Researcher: The target is the Kringle domain of mouse hepatocyte growth factor-like protein: CIMDNGVSYRGTVARTAGGLPCQAWSRRFPNDHKYTPTPKNGLEENFCRNPDGDPRGPWCYTTNRSVRFQSCGIKTC

The starting minibinder is: SPNDKEAKKLIKKLKKAIKKLKKYFKQEKKRPTEKVIKKINKTEKKGKKLRKKLEELMKKGVSKKNTIIITILVVALTDLLKQ

Modeller: All structures and binding outcomes here are computed predictions, not laboratory measurements.

Researcher: What does V75→Y + D79→Q do to the binder?

Modeller: It ranks far worse than the start, which remains the reference. Originally, in helix 3, V75 rests against target P55 and R56, while D79 forms a salt bridge with target R56 and touches target F69. The mutant has no reliable placement, so added bulk or lost charge could be responsible.

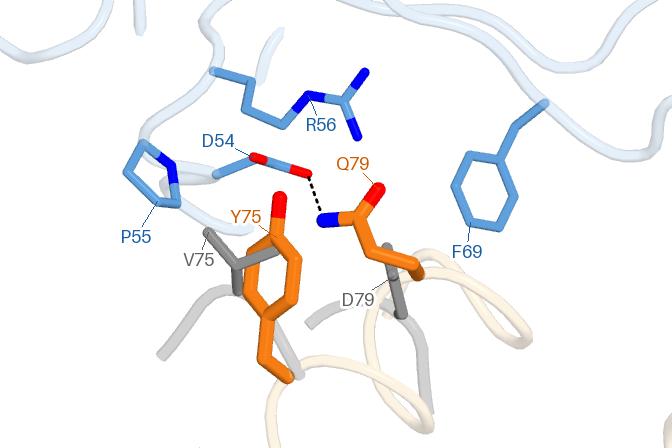
V75→Y + D79→Q, with old side chains gray, new ones orange, and target D54, P55, R56 and F69 blue. Here and below, any dashes link polar atoms that lie close in one sampled model; the discussion ignores those that don't recur across predictions.

Researcher: And R51→Q + E55→Q + V75→N?

Modeller: That also ranks far worse. In the reference, helix 2's R51 hydrogen-bonds to the backbone of target D52 and G53, E55 has no lasting contact, and V75 meets target P55 and R56. The new pose is uncertain, and no mutation can be singled out.

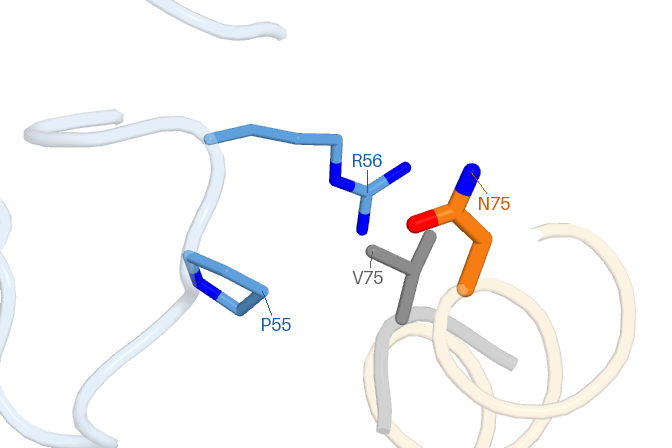
V75→N beside target P55 and R56.

Researcher: How does T78→R + D79→F fare?

Modeller: Far worse, with no dependable pose. The small T78 originally hydrogen-bonds to target D54. Arginine may not fit there, and phenylalanine cannot keep D79's salt bridge to target R56.

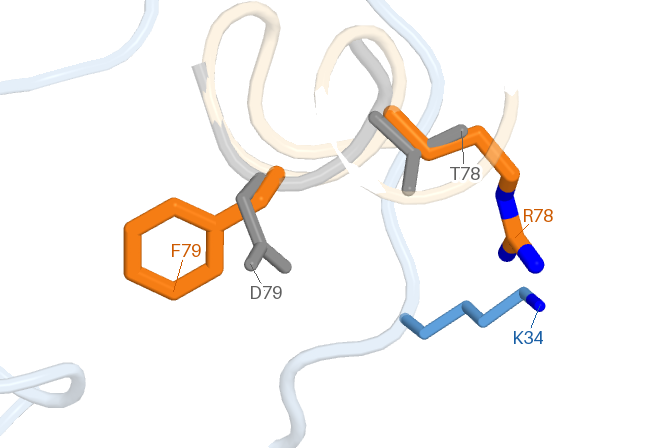
T78→R + D79→F with target K34, the old binder overlaid on the new pose.

Researcher: What about R51→H + V75→Y + T78→N?

Modeller: This step ranks far worse. It alters side chains that meet the target loop from D52 to R56, perhaps spoiling their fit, but the resulting complex is too uncertain to interpret.

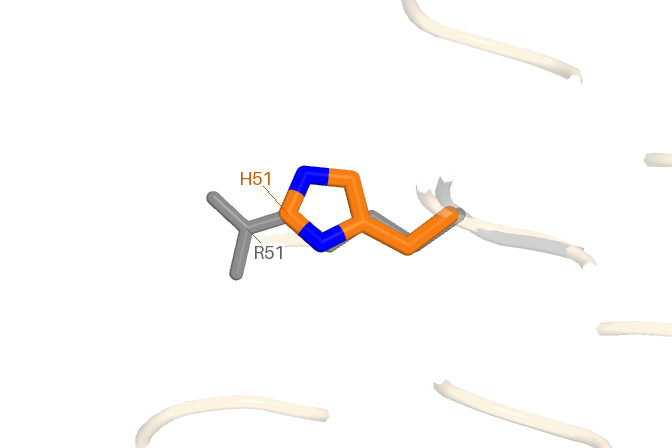
R51→H, with the old binder superimposed on the new pose.

Researcher: What comes of P2→L + E55→M + V75→N?

Modeller: It ranks slightly better and becomes the reference. Unlike the glutamate, M55 lies against target P55, a ring suited to nonpolar neighbours. N75 gives up that proline and only grazes target R56, while position 2 stays out of contact.

Elsewhere, binder E28 gains a salt bridge to target K34, and R51 reaches target P55. Binder V74 leaves that proline, T78 loses its hydrogen bond to target D54, and D79 no longer sits near that aspartate's like charge. No mutation earns separate credit, though asparagine at 75 is evidently tolerable here.

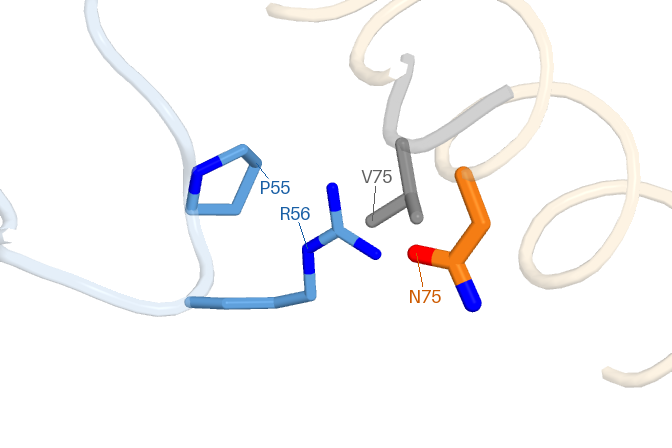
V75→N near target P55 and R56.

Researcher: From there, K48→N + D79→Y + K82→L?

Modeller: The design ranks far worse and cannot be placed with confidence. K48 only brushes target D52 in the reference, but helix 3's K82 forms salt bridges with target D52 and D54 and lies against target W59 and F69. Leucine cannot supply the charge that suits this acidic, aromatic pocket. Losing D79's pairing with target R56 may also matter.

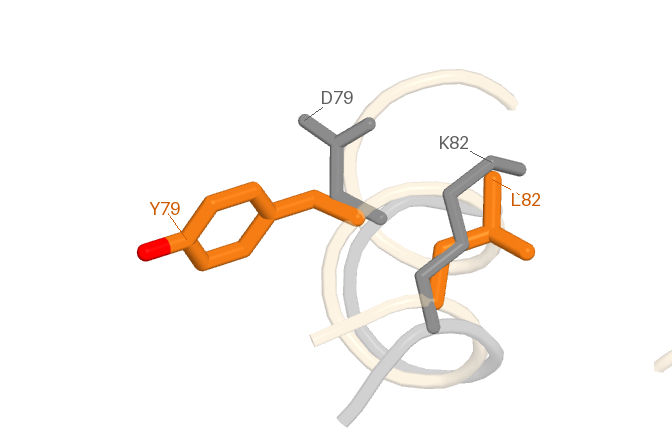
D79→Y + K82→L, with the old binder overlaid on the new pose.

Researcher: Where does E28→L + V36→I + N75→H land?

Modeller: About level, so the reference stays. L28 in helix 1 loses the salt bridge to target K34, and position 36 remains out of contact. H75 engages target R56 more fully than asparagine, adding a backbone hydrogen bond. Binder V74 regains target P55, while R51 lets go of target D52, G53 and P55. Gains and losses may cancel.

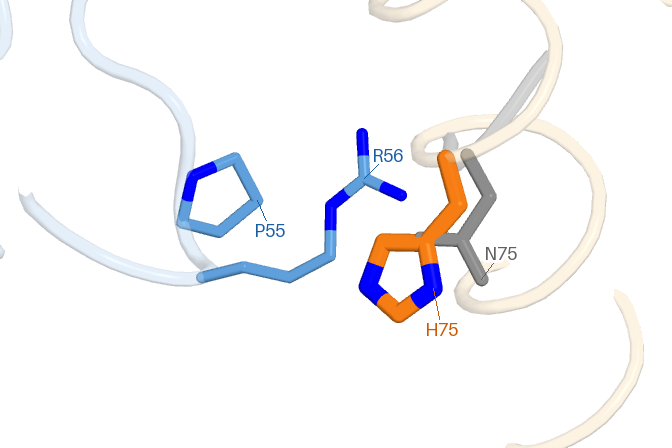
N75→H beside target P55 and R56.

Researcher: And I37→Y alone?

Modeller: It ranks worse. I37 in helix 2 has no persistent target contact, and the mutant's pose is unreliable, so contacts don't explain this.

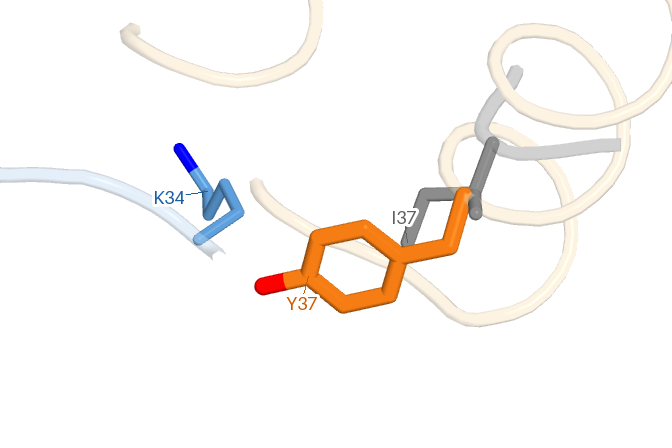
I37→Y with target K34.

Researcher: What happens with M55→Q?

Modeller: The binder ranks worse. Methionine sits against target P55, whereas the more polar glutamine hardly reaches it, suggesting that nonpolar contact helps here. Binder R51 also loses its hold on target D52, G53 and P55.

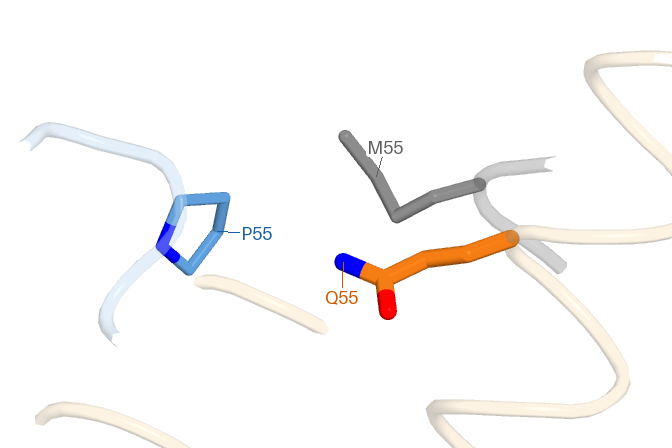
M55→Q next to target P55.

Researcher: How about E28→D + R51→T + K82→Y?

Modeller: That ranks far worse, leaving no trustworthy pose. Shorter side chains may miss E28's partner, target K34, and the target backbone held by R51. Tyrosine also lacks K82's charge for target D52 and D54. These effects can't be separated.

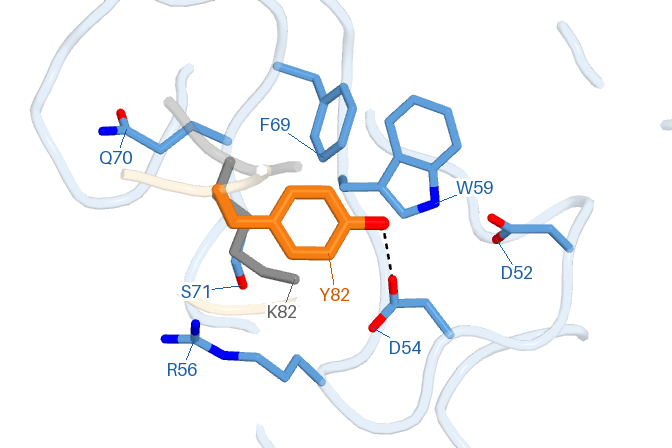
K82→Y with target residues including D52, D54, W59 and F69, the old binder overlaid on the new pose.

Researcher: What does A17→V + K60→Q give?

Modeller: A design that ranks better, so both mutations carry forward. Neither position 17 in helix 1 nor 60 in helix 2 steadily touches the target, before or after. An effect on the binder's own fold is possible, but the contacts offer no explanation.

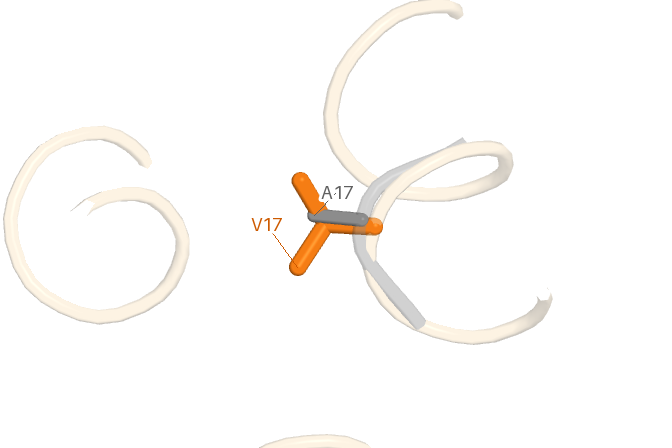
A17→V in the binder.

Researcher: And M55→F?

Modeller: It ranks far worse, although phenylalanine still meets target P55. Binder R51 loses that proline and trades its hydrogen bond to target G53 for simple contact, while K82 gains packing against target Y61. Since glutamine also does worse, I infer that this spot prefers a side chain both nonpolar and flexible.

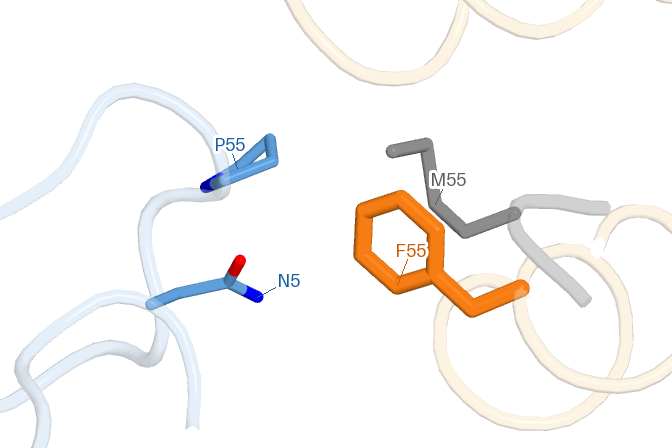
M55→F with target N5 and P55.

Researcher: How does R51→H + N75→E compare?

Modeller: Far worse than the reference, with its placement unresolved. Histidine may fall short of the target D52 and G53 backbone that arginine bonds to. N75 now rests against target R56, and glutamate's potential attraction to that arginine doesn't rescue the pair.

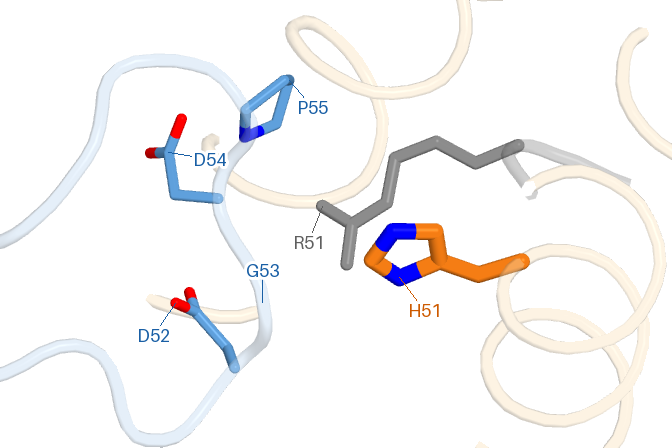
R51→H beside target D52, G53, D54 and P55.

Researcher: What about L77→F?

Modeller: This step ranks far better and becomes the reference. Neither side chain at this helix 3 position keeps contact with the target. However, binder L81 now leans on target D52, and R51 adds packing against target G53. The larger ring may act indirectly, adjusting how the helices sit.

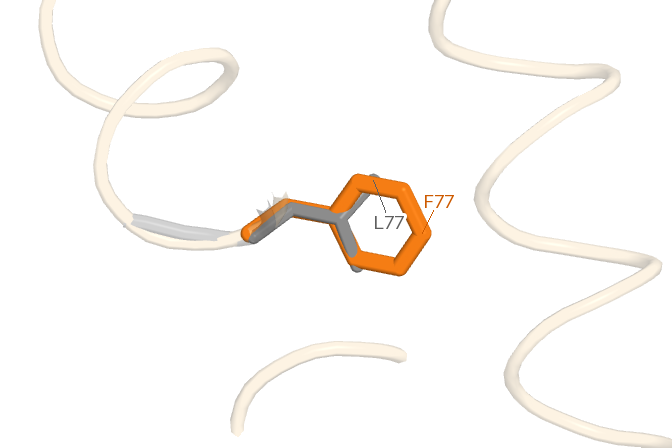
L77→F in the binder.

Researcher: And E56→K?

Modeller: The ranking is essentially unchanged, and the reference stands. Position 56 in helix 2 has no stable target contact with either charge, though binder L81 loses touch with target D52.

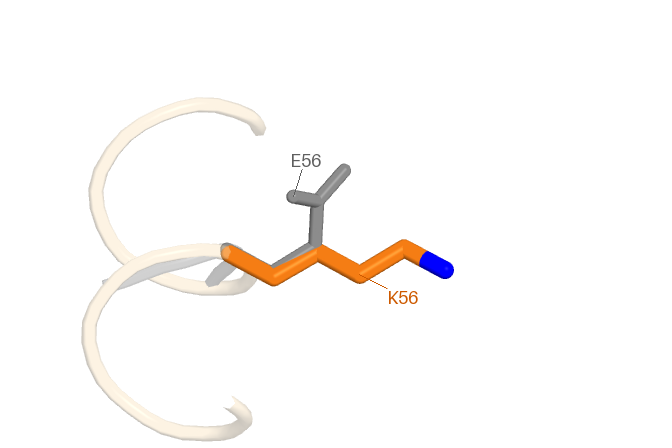
E56→K in the binder.

Researcher: Which design is best overall?

Modeller: The one carrying P2→L + A17→V + E55→M + K60→Q + V75→N + L77→F. It ranks far better than the start and has a confidently predicted interface.

Its sequence is: SLNDKEAKKLIKKLKKVIKKLKKYFKQEKKRPTEKVIKKINKTEKKGKKLRKKLMELMKQGVSKKNTIIITILVNAFTDLLKQ

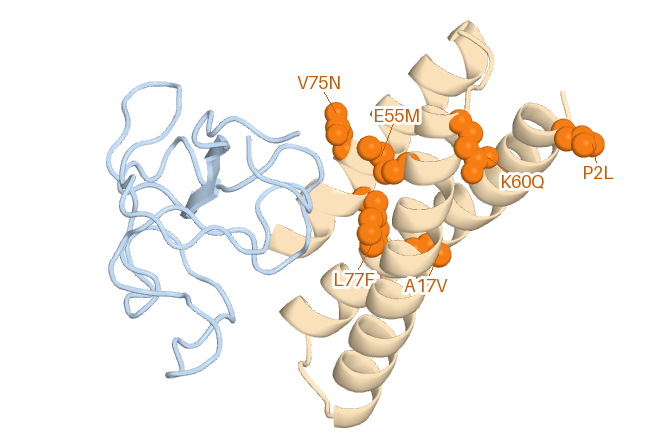
The final complex, with the target pale blue, the binder pale orange and side chains that differ from the start as orange spheres.

Researcher: What does this target want from a binder?

Modeller: The predictions favor helices 2 and 3 gripping the target loop from D52 to R56. On helix 3, that means lysine at 82 for target D52, D54, W59 and F69, aspartate at 79 for target R56, and a small threonine at 78 against target D54. On helix 2, arginine at 51 reaches the backbone of target D52 and G53. Every step replacing any of these ranks far worse, although each involves several mutations.

Target P55 is best served, among the variants seen, by flexible, nonpolar methionine at 55. Binder V74, N75 and L81 add packing along the loop, and E28 pairs with target K34, a bridge that appears less essential. Away from the contacts, the predictions favor phenylalanine at 77, and valine at 17 together with glutamine at 60. They argue against glutamine or phenylalanine at 55, tyrosine at 37, and giving up the charged side chains at 51, 79 and 82.